# Reshaping a nanobody against a phage integrase domain

The surface this nanobody covers is mostly helical, with a hydrophobic patch, several lysines and arginines, and an adjoining loop. It belongs to a phage integrase N-terminal SAM-like domain-containing protein from Actinomycetes.

Target sequence: METILLAPSASLPVEDRLHLAIAAYLARYKDLSRKHAATDLRAFVSWCQERGLQPLQAQRPHIELYVRWMQEQARYKPSTVSRRLSVVIGFFRTCVIDGVLEHSPADYVRRPHVPPESPTLA

Starting nanobody: QVQLQESGGGLVQAGGSLRLSCAASGTTFYLISMGWYRQAPGKERELVASISFDGSTNYADSVKGRFTISRDNAKNTVYLQMNSLKPEDTAVYYCAVLGGIGGDDYDEPDYWGQGTQVTVSS

A model of the two together, with the target as the first chain:
Amino acid sequence: METILLAPSASLPVEDRLHLAIAAYLARYKDLSRKHAATDLRAFVSWCQERGLQPLQAQRPHIELYVRWMQEQARYKPSTVSRRLSVVIGFFRTCVIDGVLEHSPADYVRRPHVPPESPTLA
Amino acid sequence: QVQLQESGGGLVQAGGSLRLSCAASGTTFYLISMGWYRQAPGKERELVASISFDGSTNYADSVKGRFTISRDNAKNTVYLQMNSLKPEDTAVYYCAVLGGIGGDDYDEPDYWGQGTQVTVSS
Repeated sequence: METILLAPSASLPVEDRLHLAIAAYLARYKDLSRKHAATDLRAFVSWCQERGLQPLQAQRPHIELYVRWMQEQARYKPSTVSRRLSVVIGFFRTCVIDGVLEHSPADYVRRPHVPPESPTLA
Repeated sequence: QVQLQESGGGLVQAGGSLRLSCAASGTTFYLISMGWYRQAPGKERELVASISFDGSTNYADSVKGRFTISRDNAKNTVYLQMNSLKPEDTAVYYCAVLGGIGGDDYDEPDYWGQGTQVTVSS
């Protein structure tokens, strides 16, 4: 009597969508760069999970809060903050290119200042 | 918060086998690399085996061919199958999450398990 709707045409579960999107992004790297990108992306995913935020539902304010958290609470070096922000930007850009998202929440996030000897972007 | 639960240690006769397990929680398991380390009395802790997020493995020369590391992403668990055990394998075995989440050393262990004793009698 209770109708349990398994909607055959429904989208994948949120975690499967995230896993696939992450795999697609990491596929653009190889060897050591892929390992480093995976770690940098894990930092963002962990930050989201600790706050009950689904990473694919993040909005610009969430990404700006992540940058602030890295700077003020985690106290990462400016170059690390910049690199990890660049990974988040690239992840969401790939999500748009691959049709996972319609727009990137990271497009207009302000980049923190990094000393001239370090890359401004990762 | 990342938590690691080790199990499977114990007393075994030389030539025997044990399988260690390390269940991880509080992190996105498919993005982490994991390692097994061991520390014998009076010796430094040493890497025994590691497995990266993509399944690539590495082994210490002293255990190559006898030990096998594997992962089961569905169970968030890493295993160390230890065959042909020798008395010199006696140690406390620790699992660790690798990846340098602090940003500077991507091979640095970030989180450690409590350790499980393996004792191989002659």

Every structure and every effect on binding here is computed by a predictive model, not measured. Residues are numbered sequentially along each chain, without an antibody numbering scheme. Each mutant is built on and compared with the template, the best design so far. CDR1, CDR2 and CDR3 are the binder's recognition loops, and all substitutions are in the binder.

## F53Q

How does binding shift, if at all, with F53Q?

Prediction: It shifts downward. In CDR2, F53 rests against target L26, R34, K35 and A38, whereas the mutant cannot be placed reliably. Polar glutamine is probably a poor substitute for a ring covering these residues' hydrocarbon parts.

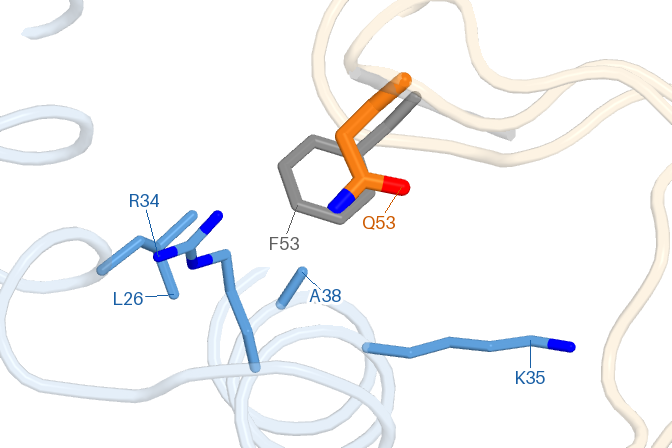
F53Q overlaid on the earlier pose, with the old side chain gray, the new one orange, and target L26, R34, K35 and A38 blue. Throughout, dashed lines are the polar contacts of just the one model drawn; the text follows the consensus of the predictions, so the two can differ.

## G102Y and D107W

Does the mutant with G102Y and D107W outperform the template?

Prediction: No, it underperforms. In CDR3, G102 grazes target Y76 and R84, while D107 forms a salt bridge with target K35. Tryptophan cannot keep that charge pair, but with an uncertain pose and both positions changed, neither substitution can be singled out.

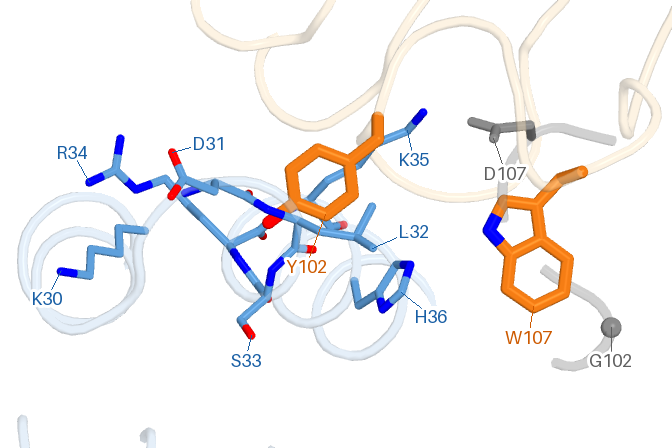
G102Y and D107W overlaid on the earlier pose, with target K30 through H36.

## L31Y

What does L31Y do to the strength of the complex?

Prediction: It weakens it. L31 in CDR1 nestles among target I22, A38 and R42. No dependable pose emerges with tyrosine, which may be too bulky for that space.

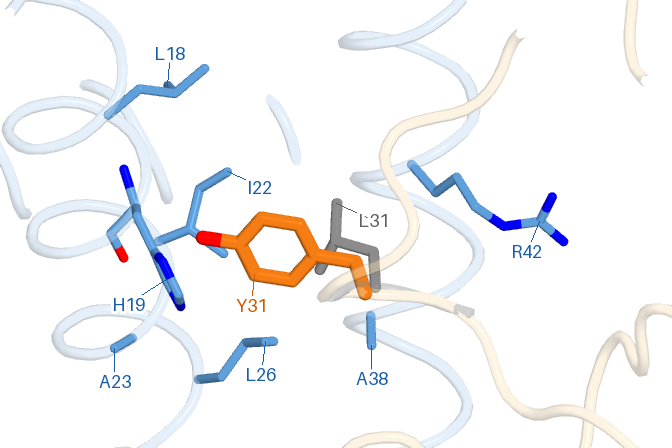
L31Y overlaid on the earlier pose, near target I22, A38 and R42.

## G102R

In which direction does G102R move affinity?

Prediction: Upward; affinity likely rises, and this mutant becomes the template. Glycine only brushes target Y76 and R84, and arginine makes similarly faint contact with target Y76 and T80. These contacts do not explain the gain.

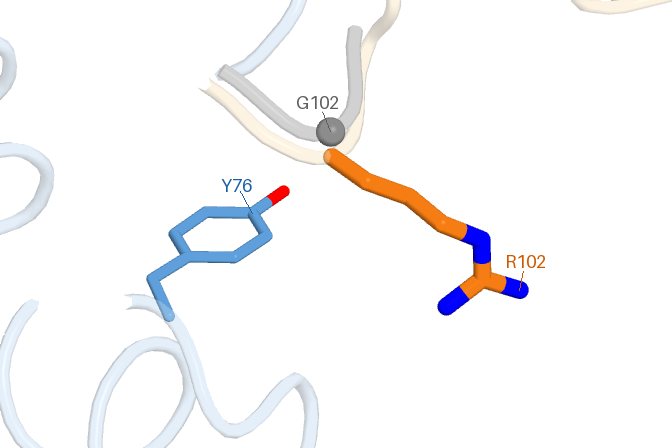
G102R beside target Y76.

## T28Q and Y30Q

How does binding respond to T28Q with Y30Q?

Prediction: It falls sharply. In the template's CDR1, T28 lightly touches target V45 and Q49, and Y30 lies against target H19 and I22. The mutant has no trustworthy pose. Lost aromatic packing is a plausible cause, though T28Q may contribute.

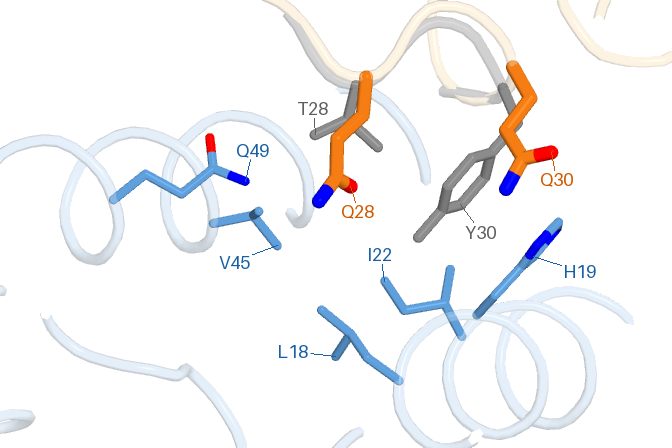
T28Q and Y30Q overlaid on the earlier pose, near target H19, I22, V45 and Q49.

## I32V and I101V

Is it fair to say that I32V with I101V outperforms the template?

Prediction: Yes, by a wide margin, and both substitutions carry forward. Each shortens a side chain by one carbon. Position 32 in CDR1 still leans on target R42. Position 101 in CDR3 keeps its contact with target A43 and its backbone hydrogen bond to target Y76, adds packing against target R42, and loses a backbone bond to target R84.

Nearby, the backbone of binder L98 gains a hydrogen bond to target R42. Binder D104 trades its salt bridge with target K77 for a bond to that residue's backbone and contact with target Y76. This mutant alone cannot divide the credit.

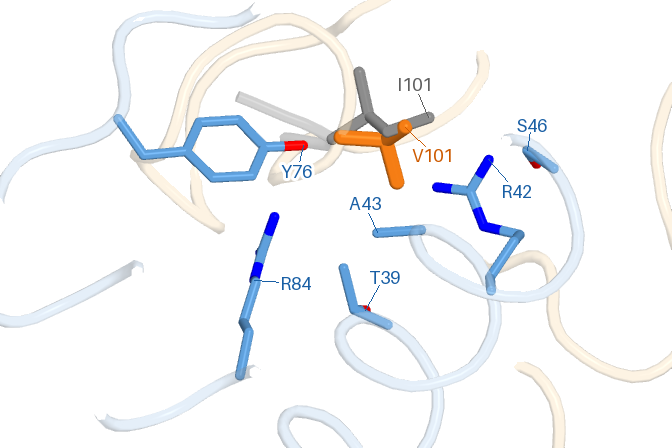
I101V among target R42, A43, Y76 and R84.

## T28S and L31Q

What do T28S and L31Q do to the strength of the complex?

Prediction: They weaken it greatly. In this template, T28 hydrogen-bonds to target Q49, and L31 sits against target I22, A38 and R42. The mutant's placement is uncertain. Serine retains a hydroxyl, while glutamine brings an amide into a hydrophobic contact, which suggests a cause without isolating it.

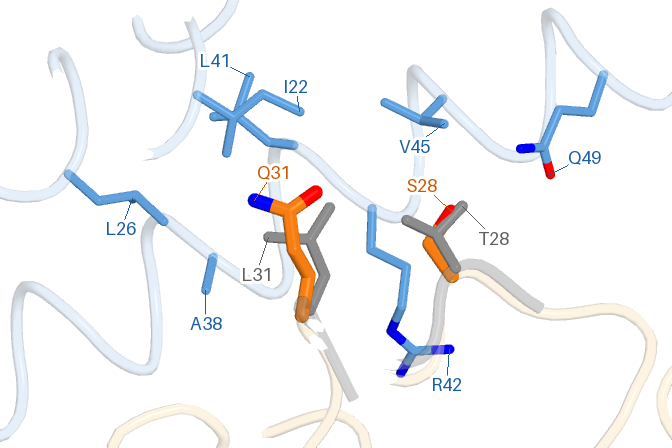
T28S and L31Q overlaid on the earlier pose, near target I22, A38, R42 and Q49.

## S52I

Which way does S52I shift affinity?

Prediction: Downward; affinity likely drops. Serine and isoleucine at this CDR2 position both contact target K35, so the contacts leave the loss unexplained. A small, polar side chain may simply fit better.

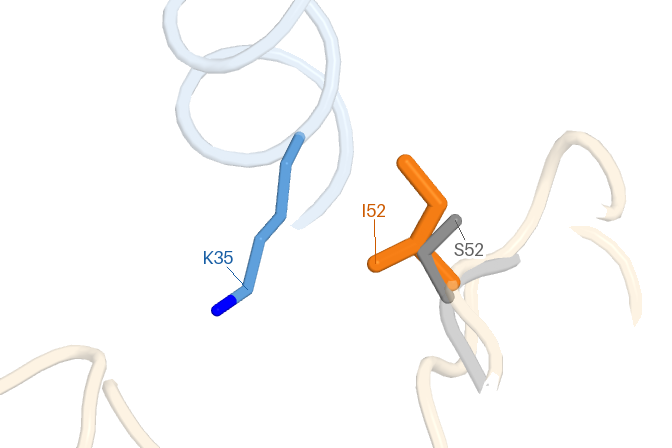
S52I beside target K35.

## V32I

How does binding shift, if at all, with V32I?

Prediction: It shifts far downward. Either side chain meets target R42, but CDR3 changes: binder V101 gains a backbone bond to target R84, while binder D104 loses its contacts with target Y76 and the K77 backbone. This reversal isolates position 32 and shows that valine matters in this template, perhaps by influencing how CDR3 settles.

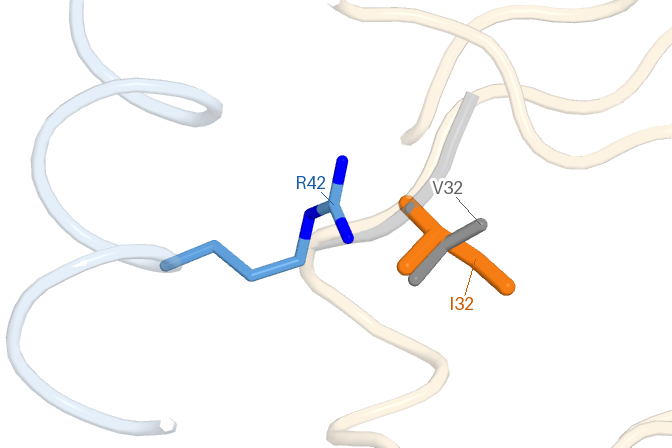
V32I beside target R42.

## D110E

Does the D110E mutant outperform the template?

Prediction: Yes, it does, and it becomes the new template. D110 in CDR3 hardly reaches target R42, whereas glutamate forms a salt bridge with it, probably thanks to its extra carbon.

Binder G103 also gains a backbone bond to target R83, and binder D104 recovers its salt bridge with target K77. In exchange, binder G100 loses a backbone bond to target R84, and binder V101 and D104 loosen their hold on target Y76.

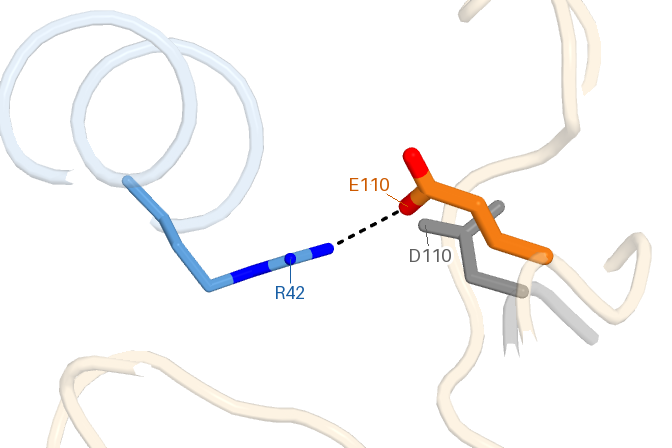
D110E beside target R42.

## F53L and G103R

What happens to the strength of the complex with F53L and G103R?

Prediction: It drops steeply. Leucine keeps contact with target K35 and A38 but misses L26 and R34, which the ring reaches. Binder R103 skims target R84 and lacks glycine's backbone bond to target R83. Binder S52 and Y106 also lose packing. Either substitution could be responsible.

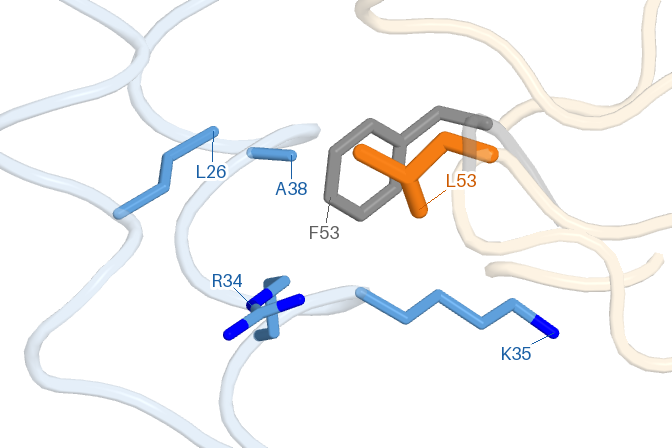
F53L with target L26, R34, K35 and A38.

## G103M

In which direction does G103M move affinity?

Prediction: Downward, by a large amount. The backbone bond to target R83 gives way to a glancing contact with target R84. Binder D104 loses its salt bridge and binder S52 its packing, and new contacts elsewhere do not compensate. Glycine may allow a loop shape that larger residues disturb.

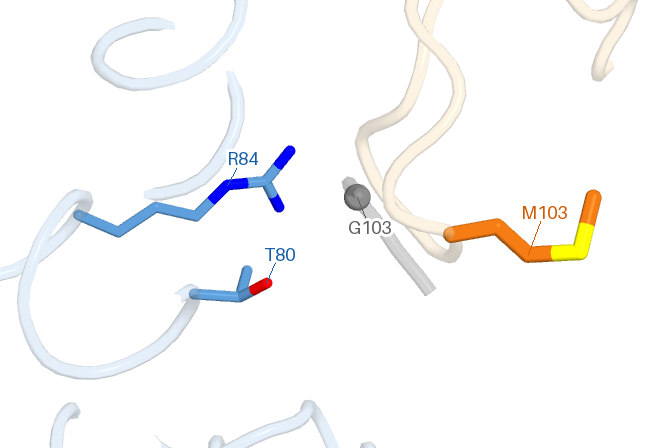
G103M near target T80 and R84.

## D104G

How does binding respond to D104G?

Prediction: It falls a long way. The salt bridge with target K77 disappears, and glycine finds no lasting contact. Binder G100 and V101 gain contacts while S52 and G103 lose theirs. Both the missing charge and the added flexibility could matter.

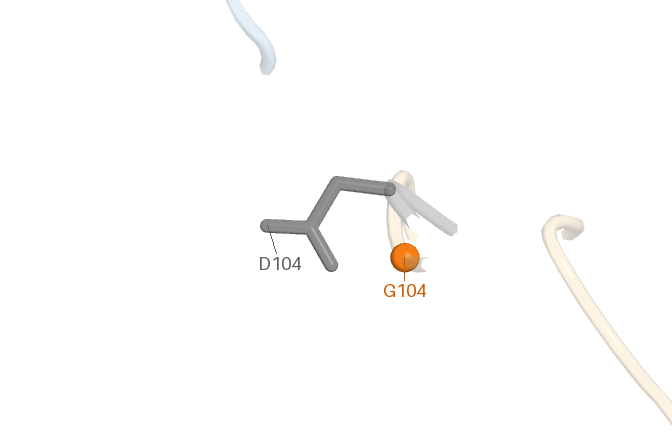
D104G with the old binder overlaid on the new pose and no target residue near enough to draw.

## Y106N

Is it fair to say that Y106N outperforms the template?

Prediction: No, it falls far short. Y106 in CDR3 lies against target H36, T39, D40 and R83, and hydrogen-bonds to the last two. The mutant yields no reliable pose. Asparagine is probably too short to reproduce this combination of packing and polar bonds.

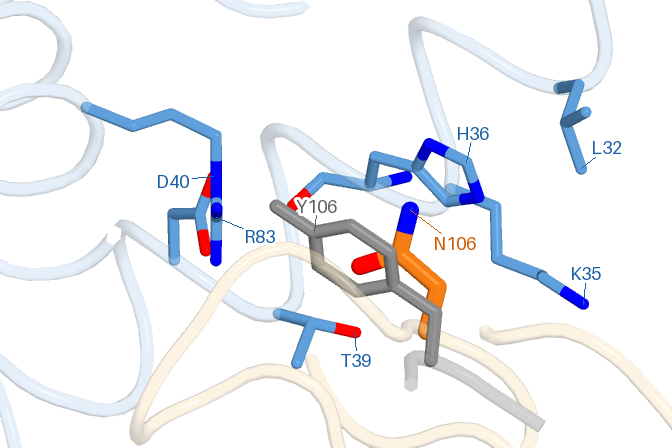
Y106N overlaid on the earlier pose, near target H36, T39, D40 and R83.

## V101G and R102D

What do V101G and R102D do to the strength of the complex?

Prediction: Nothing notable, so the template stays. In the current template, V101 only brushes target Y76, while R102 lies against target R75 and bonds to its backbone. In the mutant, the G101 backbone bonds to target R84. D102 meets target Y76 and K77, and hydrogen-bonds to target T80 and the K77 backbone. The new contacts may offset the lost ones, so positive charge at position 102 does not appear essential.

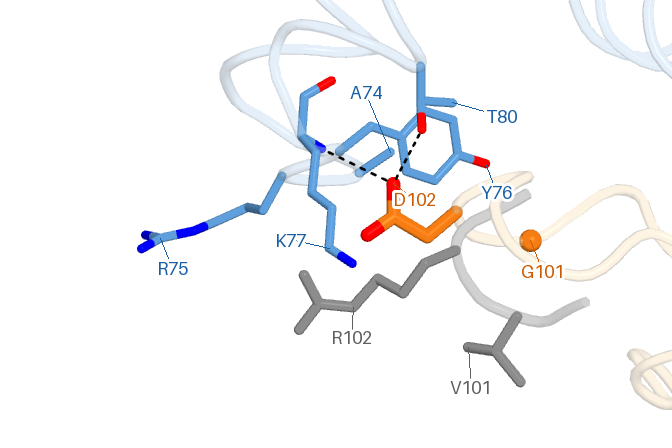
V101G and R102D near target R75, Y76, K77 and T80.

## D104N

Which way does D104N shift affinity?

Prediction: Steeply downward. Asparagine is about the size of aspartate but neutral, and the salt bridge with target K77 fades to a slight touch. Binder S52 also loses its packing against target K35. Taken with D104G, this suggests that the charge itself matters.

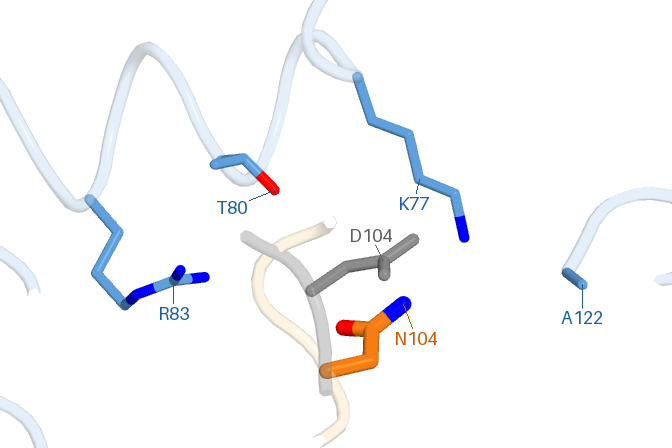
D104N near target K77, T80 and R83.

## D54K

How does binding shift, if at all, with D54K?

Prediction: It shifts strongly downward. D54 in CDR2 makes only marginal contact with target R34, but lysine places a positive charge near that arginine. Repulsion is the likely cause.

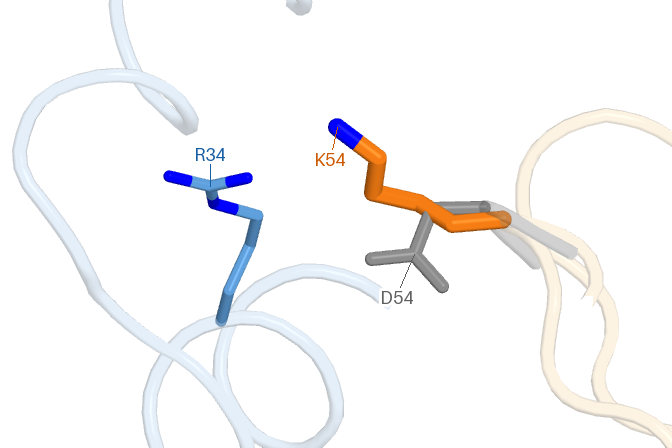
D54K beside target R34.

## The resulting design

The best design overall is the D110E mutant, which also carries I32V, I101V and G102R. It is predicted to bind far better than the starting nanobody, and its interface is modelled with confidence.

Final sequence: QVQLQESGGGLVQAGGSLRLSCAASGTTFYLVSMGWYRQAPGKERELVASISFDGSTNYADSVKGRFTISRDNAKNTVYLQMNSLKPEDTAVYYCAVLGGVRGDDYDEPEYWGQGTQVTVSS

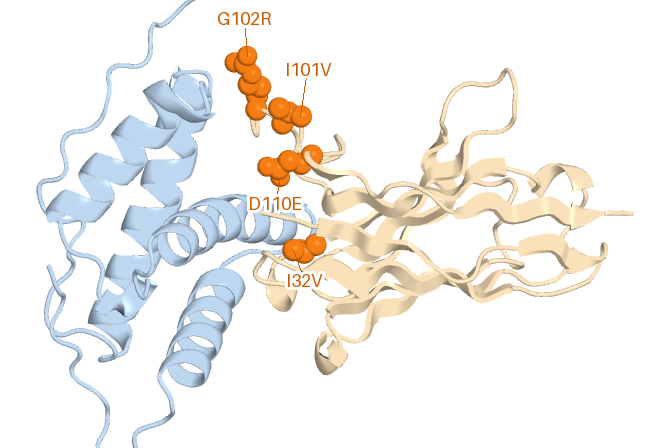
The whole final complex, with the target pale blue, the binder pale orange, and side chains that differ from the start as orange spheres.

## What this target wants from a binder

On the helical face, the predictions favor well-fitted hydrophobic and aromatic side chains: binder Y30 and L31 around target I22, binder F53 across target L26 and A38, and binder Y106 bonding to target D40 and R83. Binder T28 adds a hydrogen bond to target Q49, although T28 and Y30 are tested only in paired substitutions.

They also favor acidic residues opposite the target's basic ones. Binder D104 pairs with target K77, binder E110 with target R42, and binder D107, never changed alone, with target K35. Small residues suit binder positions 32 (valine), 52 (serine) and 103 (glycine), while positions 101 and 102 accept at least one quite different pairing.

The predictions argue against replacing the interface's aromatic rings with amides, adding bulk at binder positions 31, 32, 52 or 103, neutralizing binder D104, and placing a positive charge beside target R34.